The binder, an antibody Fv, covers a surface made mostly of loops on a cytochrome c domain-containing protein from Pseudomonadota. A lysine sits at the centre of this patch, among glycines, prolines and aliphatic side chains, with further charged residues around it. All structures and binding outcomes described here are computed, and none is measured.

Target sequence: MVKFSCMLVLSLSMSNAFAMDDAAILEQGRKLFQTDADPACAICHTLADAGTKGKIGPVLDVLKPSEERVLNALKNGKGGMPPFVDHLTADQMKILAKYVSTVTGGNNP

Starting design: VH: QVQLVQSGAEVKKPGASVKVSCKGSGYTFTDYFIHWVRQAPGQRLEWIGEILPLYDDTKYNQKFKGRVTLTVDISASTAYMELSSLRSEDTAVYYCARLDVSDDKTALDIWGQGTLVTVSS VL: DVVMTQSPLSLPVTPGEPASISCRSSQSLLRRWGFKIVNWYLQKPGQSPQLLIYGVSNRASGVPDRFSGSGSGTDFTLKISRVEAEDVGVYYCMQTSYDTDTFGQGTKVEIK

Here is the predicted structure of the unmutated complex.
Amino acid sequence: MVKFSCMLVLSLSMSNAFAMDDAAILEQGRKLFQTDADPACAICHTLADAGTKGKIGPVLDVLKPSEERVLNALKNGKGGMPPFVDHLTADQMKILAKYVSTVTGGNNP
Amino acid sequence: QVQLVQSGAEVKKPGASVKVSCKGSGYTFTDYFIHWVRQAPGQRLEWIGEILPLYDDTKYNQKFKGRVTLTVDISASTAYMELSSLRSEDTAVYYCARLDVSDDKTALDIWGQGTLVTVSS
Amino acid sequence: DVVMTQSPLSLPVTPGEPASISCRSSQSLLRRWGFKIVNWYLQKPGQSPQLLIYGVSNRASGVPDRFSGSGSGTDFTLKISRVEAEDVGVYYCMQTSYDTDTFGQGTKVEIK
């Protein structure tokens, strides 16, 4: 009877499923890049937005990788960069790809 | 075609400072770290520090604690290493080198010709 | 904090014979992820160092195939299958880490 405040929960569920806005994606991507990935991206890469100074891999602000390029490198590895499929979820990899490409200008025509 | 050309030899007295220049040509200067390495007579190579010209971002070997400063002049495509409070044990050849970090390569691929700094009374 | 230790420090060789240089690091170099950042440089007499091997085992452009690198964990090796007179000089291993770069002591290779 009183149980169907659940119909309103369905409305809220749709709202929550719709959006993680661009700022939230970038903030989550930044945290993943700085600390939460294993290995942390910061160890190997310089990226100005993240304040990181790694010199083992490419300087990402110079490389300006597209979202697709970042995602492929995370999934499959590239050269000395290991694949991250055992350490990141698919959603986390998508968030990182969007973050890196956005803050370096890799997708911005 | 890619090269690093360093300033000429210097003779200094103890307590003085020296500033060695390293001019890059044939590549986009701001895109690569520049490393500084020295070699005292008959001794091993010793890493001094690095700078990324794009962000003027530096790291130093702690052995040189407050005596070394790395800078760049982007408009001149030139990196500088300044070493202060010179001692006789600072007599060495000083090299600059470019770090290539493409794909599978994280290595000092291009080296300057070296600059002899002699510290004597 | 990573120390790179080379052995031997002096290596007199006869032309045409093989040579082997060992380099040991005081810590494992990003081993968990299979990533290794050990390079080899050759400093010929009177010259600047030149890149010989990068990423443990990859020859730099123009380096003859008589040179090979190998290793894992803390132990790395440079081999010359047949030493030639032009191979004389000091060989250095080097590691790159987040904070510092470290060279080995050098191995002087000379013709006896």

Numbering runs sequentially along each chain rather than by an antibody scheme. Binder residues are marked heavy or light, and unmarked residues belong to the target.

## Round 1: Heavy 101

The change is heavy p.Val101Thr in CDR-H3, where the valine rests against target Gly57 and Pro58. The variant ranks higher than the start and becomes the best design so far. Threonine, similar in shape but bearing a hydroxyl, only grazes Lys55, Gly57, Pro58 and Val59. These contacts do not explain the gain.

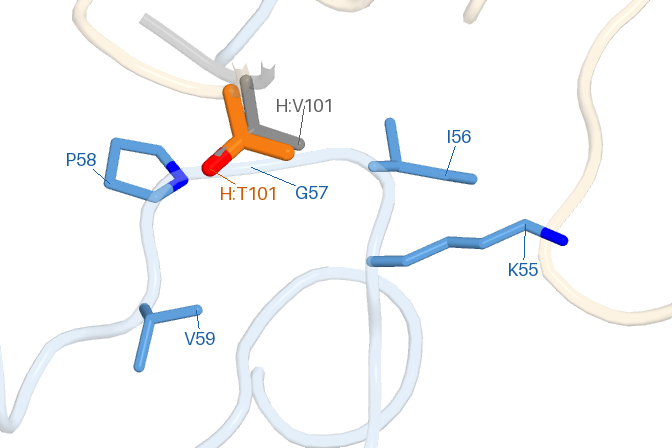
Heavy p.Val101Thr, with the old side chain in gray, the new one in orange and target Lys55 through Val59 in blue. In every panel, a dashed line is a polar contact in that particular model; the discussion ignores those that don't recur across predictions.

## Round 2: Heavy 52 and 101

Heavy p.Leu52Lys replaces a CDR-H2 leucine lying on Thr46 and Val59, while heavy p.Thr101Leu replaces the lightly engaged threonine. The pair ranks far lower and is dropped. The binder can no longer be placed reliably. A charge on a largely nonpolar spot, extra bulk in CDR-H3, or both could be responsible.

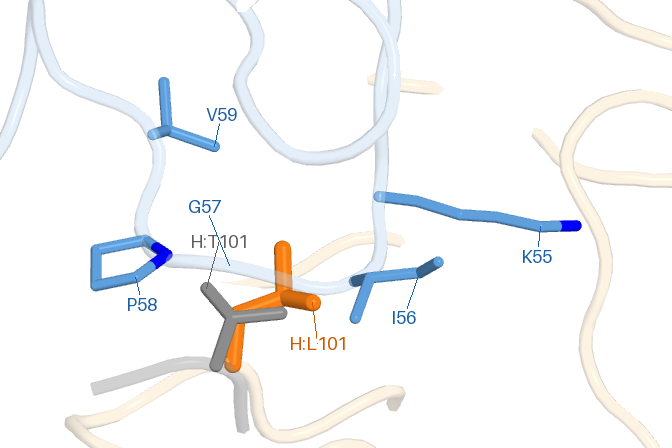
Heavy p.Thr101Leu beside target Lys55 through Val59.

## Round 3: Heavy 33 and light 33

Heavy p.Phe33Tyr in CDR-H1 accompanies light p.Trp33Val in CDR-L1. The phenylalanine contacts Lys55; the tryptophan hydrogen-bonds to Asp38 and covers it, Pro39 and Ile43. The changes are predicted to weaken binding greatly and are discarded. The modelled complex is too uncertain to show new contacts. The added hydroxyl may fit poorly, or valine may cover too little.

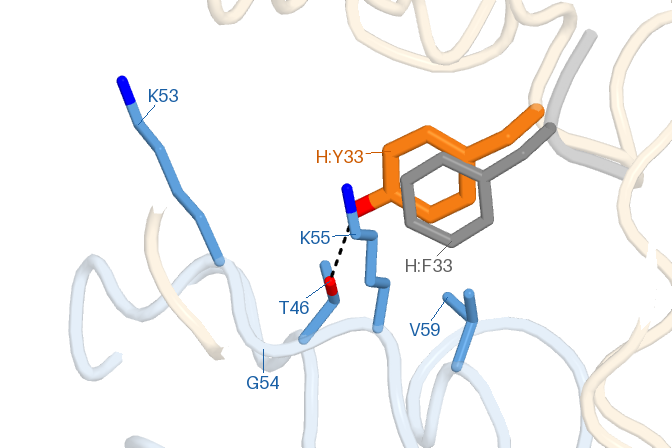
Heavy p.Phe33Tyr with target Thr46, Lys53, Gly54, Lys55 and Val59.

## Round 4: Light 35

Light p.Phe35Asn alters a CDR-L1 residue whose ring meets Pro39, Cys44 and Pro82. It comes out far behind in the prediction, so phenylalanine stays. No dependable binding arrangement emerges. A small polar amide is probably a poor substitute for a ring against these nonpolar residues.

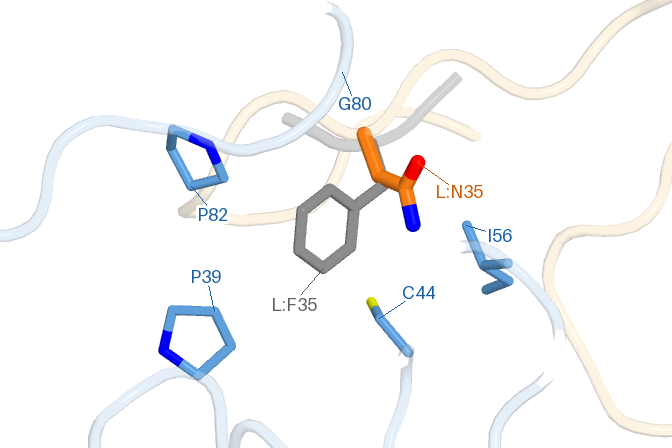
Light p.Phe35Asn among target Pro39, Cys44, Ile56, Gly80 and Pro82.

## Round 5: Light 98

In CDR-L3, light p.Tyr98Pro replaces a tyrosine that touches Ile43. The change is predicted to strengthen binding and is carried forward. Proline reaches both Ile43 and Ile56, and heavy Thr101 settles against Gly57. The compact nonpolar ring plausibly suits the two isoleucines, and it may also stiffen its own loop.

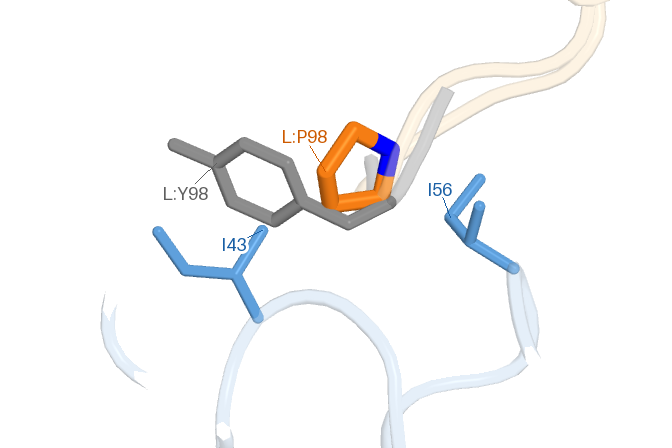
Light p.Tyr98Pro next to target Ile43 and Ile56.

## Round 6: Heavy 55

Heavy p.Tyr55Leu exchanges a CDR-H2 tyrosine that spans Thr46, Ala48 and Asp61 and hydrogen-bonds to the last. This variant ranks lower and is set aside. Leucine retains only Ala48. Elsewhere, heavy Asp57 loses its salt bridge to Lys53, and heavy Thr101 eases off Gly57. The smaller footprint and missing polar bonds are the likely cost.

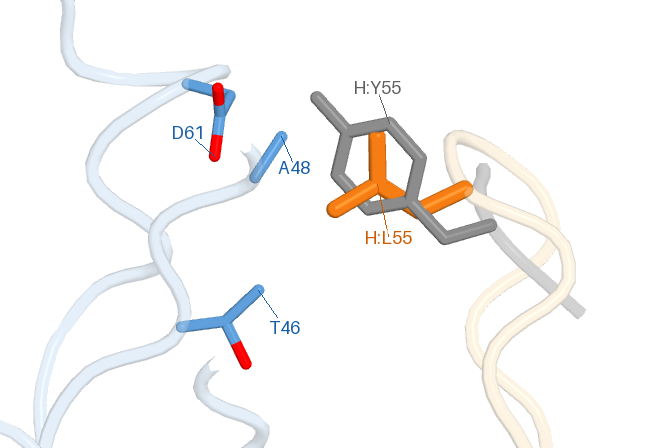
Heavy p.Tyr55Leu facing target Thr46, Ala48 and Asp61.

## Round 7: Heavy 101 and light 35

This round pairs heavy p.Thr101Ala with light p.Phe35Trp. In the current model, the threonine touches Gly57 and the phenylalanine Cys44. The pair comes out behind in the prediction, and neither is kept. Alanine contacts Val59 and forms a backbone-to-backbone hydrogen bond with it, while tryptophan meets Cys44 and Ile56. However, heavy Leu99 leaves Lys55 and heavy Asp104 leaves Gly79. A shift in CDR-H3, from either change, may outweigh the local gains.

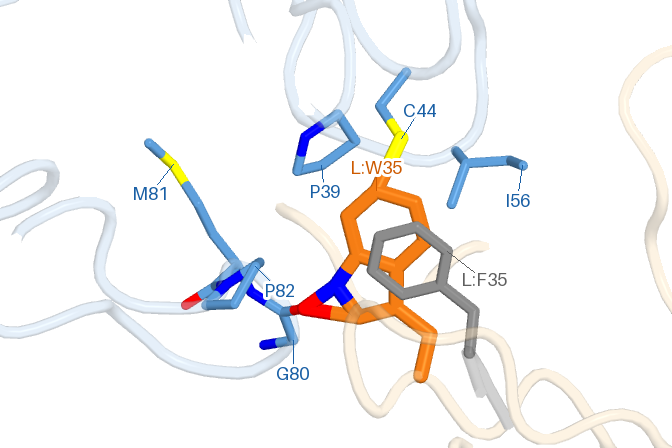
Light p.Phe35Trp with target Pro39, Cys44, Ile56 and Gly80 through Pro82.

## Round 8: Heavy 55 and 57

Heavy p.Tyr55Leu is combined with heavy p.Asp57Thr, also in CDR-H2. The tyrosine contacts Thr46, Ala48 and Asp61, and the aspartate forms a salt bridge with Lys53. Together they rank higher, and both enter the best design so far.

Leucine again touches only Ala48, and heavy Thr101 again eases off Gly57. Heavy Thr57 lies against Lys53, which gains a hydrogen bond from the backbone of heavy Thr58. Comparison with round 6 credits heavy Thr57, at least alongside the leucine. Perhaps it lets the loop settle differently around Lys53.

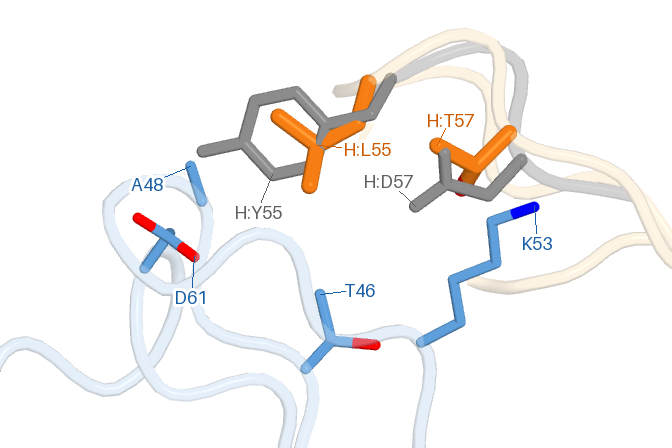
Heavy p.Tyr55Leu and heavy p.Asp57Thr near target Thr46, Ala48, Lys53 and Asp61.

## Round 9: Heavy 50, light 32 and light 96

The changes are heavy p.Glu50Asp in CDR-H2, light p.Arg32Tyr in CDR-L1 and light p.Thr96Ile in CDR-L3. The glutamate makes a salt bridge with Lys55, the arginine makes one with Asp38, and the threonine brushes Lys55 and Ile56. The combination comes out ahead in the prediction, and all three are kept.

Aspartate preserves the bridge to Lys55, which also gains a hydrogen bond with heavy His35. Tyrosine has no lasting target contact, and isoleucine remains marginal. The shorter acid may accommodate the lysine better, but no variant separates the three effects.

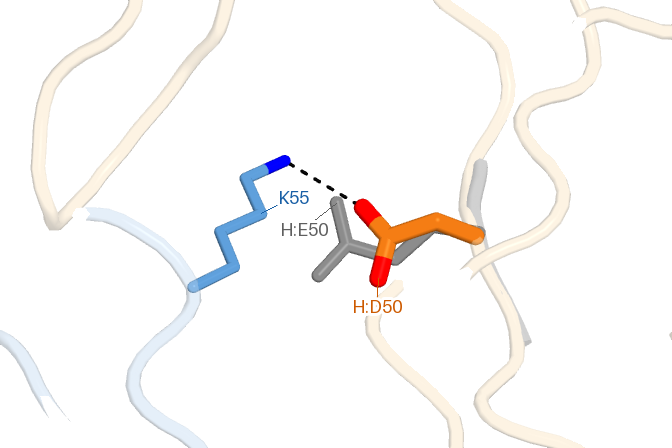
Heavy p.Glu50Asp beside target Lys55.

## Round 10: Light 33

Light p.Trp33Tyr swaps the aromatic residue that now sits on Pro39. The ranking is essentially unchanged, so tryptophan remains. Tyrosine contacts Pro39 and Pro82, which suggests that either ring can cover this proline-rich edge.

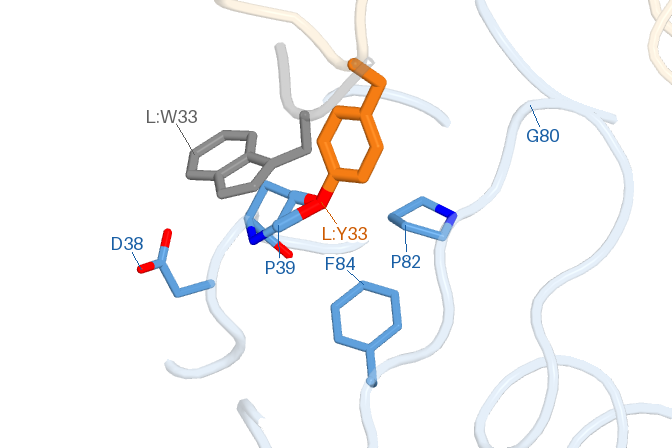
Light p.Trp33Tyr with target Asp38, Pro39, Gly80, Pro82 and Phe84.

## Round 11: Heavy 55, 99 and 101

Heavy p.Leu55Tyr joins two CDR-H3 changes, heavy p.Leu99Tyr and heavy p.Thr101Pro. The leucines touch Ala48 and Lys55, respectively, and the threonine skims Lys55 and Gly57 through Val59. The set is predicted to weaken binding and is dropped.

Heavy Tyr55 recovers its earlier contacts, heavy Tyr99 rests on Lys55 and hydrogen-bonds to its backbone, and proline makes only glancing contact. Meanwhile heavy His35 loses its bond to Lys55, and heavy Thr106 loses its hold on Ile56. Added bulk or rigidity in CDR-H3 may displace these neighbours.

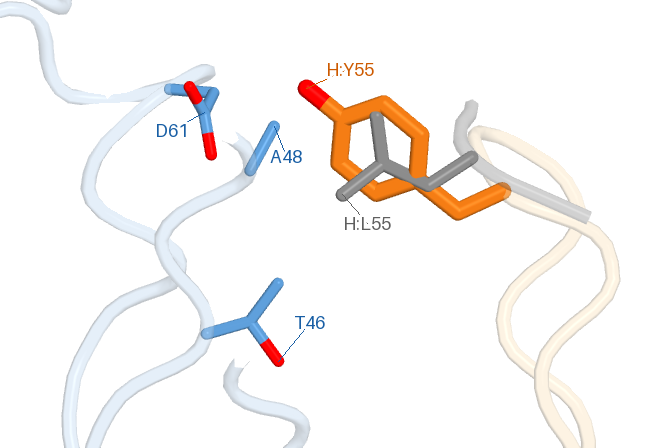
Heavy p.Leu55Tyr opposite target Thr46, Ala48 and Asp61.

## Round 12: Heavy 59

Heavy p.Lys59Ser shortens a CDR-H2 residue that currently has no stable target contact. It ranks about level with the best design so far and is not adopted. Serine just reaches Lys53. Heavy Thr101 gains a hydrogen bond to the Gly57 backbone and light Trp33 reaches Phe84 and His87, but heavy His35 loses its bond to Lys55. These shifts may cancel.

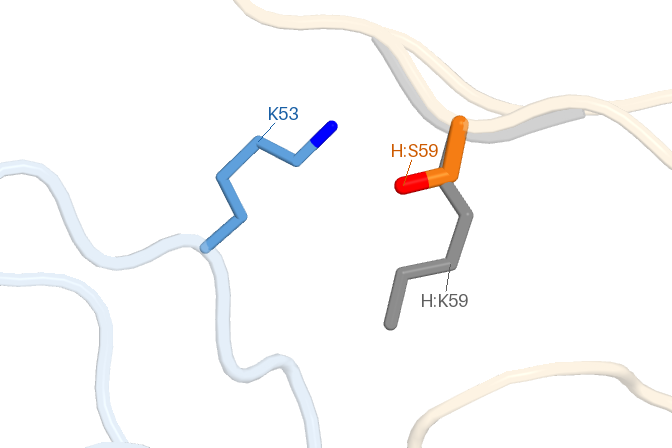
Heavy p.Lys59Ser near target Lys53.

## Round 13: Heavy 101

Heavy p.Thr101Val restores the starting residue where threonine grazes Lys55 and Gly57 through Val59. Predicted binding stays about the same, and threonine is retained. Valine again rests on Gly57 and Pro58. The advantage of threonine in round 1 therefore seems to depend on the surrounding sequence.

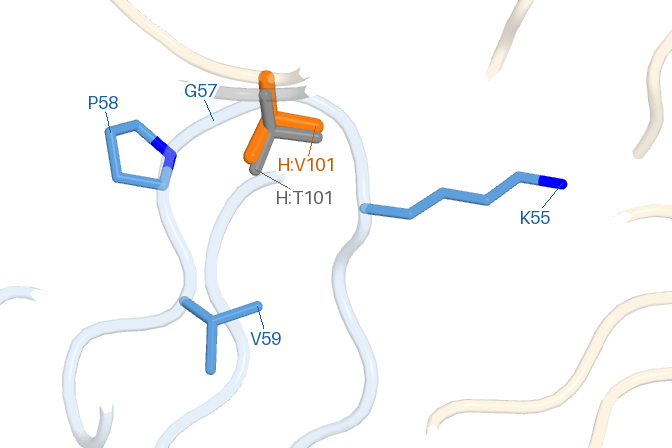
Heavy p.Thr101Val with target Lys55, Gly57, Pro58 and Val59.

## Round 14: Heavy 104, heavy 106 and light 33

Heavy p.Asp104Glu and heavy p.Thr106Leu, both in CDR-H3, come with light p.Trp33Ser. The aspartate touches Gly79, the threonine contacts Ile56 and hydrogen-bonds to its backbone, and the tryptophan covers Pro39. The variant ranks lower and is discarded.

Glutamate keeps Gly79, leucine keeps Ile56 without the hydrogen bond, and serine finds no steady partner. Heavy His35 also loses its bond to Lys55. These losses probably outweigh new contacts from heavy Lys59 to Lys53 and light Phe35 to Met81, though no single change can be blamed.

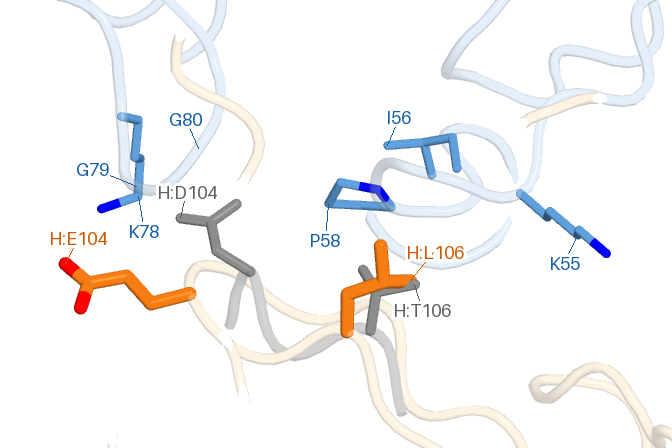
Heavy p.Asp104Glu and heavy p.Thr106Leu with target Lys55, Ile56, Pro58 and Lys78 through Gly80.

## Round 15: Light 35

Light p.Phe35Tyr adds a hydroxyl to the ring lying on Cys44, Gly80 and Pro82. The prediction is roughly a tie, and phenylalanine stays. Tyrosine retains only Gly80, while heavy Leu54 picks up Asp61. A ring of similar size appears to be tolerated.

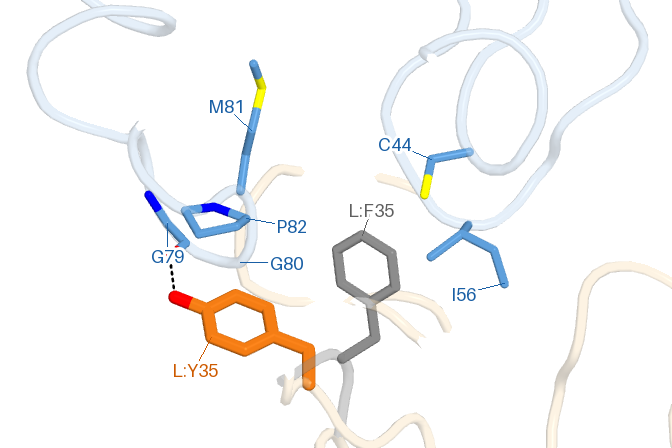
Light p.Phe35Tyr among target Cys44, Ile56 and Gly79 through Pro82.

## The final design and what the target wants

The best design overall comes from round 9. It carries heavy p.Glu50Asp, p.Tyr55Leu, p.Asp57Thr and p.Val101Thr, with light p.Arg32Tyr, p.Thr96Ile and p.Tyr98Pro. It ranks far higher than the start, and its interface is predicted with confidence.

Final design: VH: QVQLVQSGAEVKKPGASVKVSCKGSGYTFTDYFIHWVRQAPGQRLEWIGDILPLLDTTKYNQKFKGRVTLTVDISASTAYMELSSLRSEDTAVYYCARLDTSDDKTALDIWGQGTLVTVSS VL: DVVMTQSPLSLPVTPGEPASISCRSSQSLLRYWGFKIVNWYLQKPGQSPQLLIYGVSNRASGVPDRFSGSGSGTDFTLKISRVEAEDVGVYYCMQISPDTDTFGQGTKVEIK

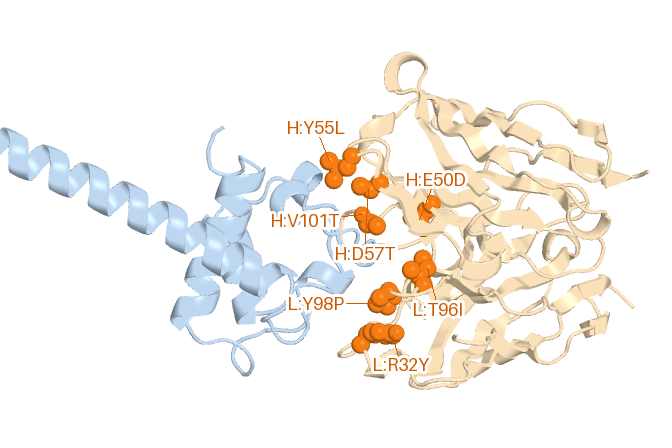
The whole final complex, with the target in pale blue, the binder in pale orange and side chains that differ from the start as orange spheres.

The predictions favor a binder that encloses target Lys55. Heavy Asp50 and light Asp101 supply negative charge, heavy His35 offers a hydrogen bond, and heavy Phe33 and heavy Leu99 provide nonpolar walls. Next door, heavy Thr106 bonds to the Ile56 backbone, while light Ile37 and the compact light Pro98 cover that residue.

Around this core, they favor phenylalanine or tyrosine at light 35, tryptophan or tyrosine at light 33, and a small branched residue, threonine or valine, at heavy 101. Nonpolar heavy Leu52 covers Val59. Leucine at heavy 55 is favored only together with threonine at heavy 57, whereas heavy 59 accepts lysine or serine.

The clearest thing to avoid is a small polar residue such as asparagine at light 35. Lysine at heavy 52, tyrosine at heavy 33, small residues at light 33, tryptophan at light 35 and added bulk in CDR-H3 are also suspect, although each appears only in combination with other changes.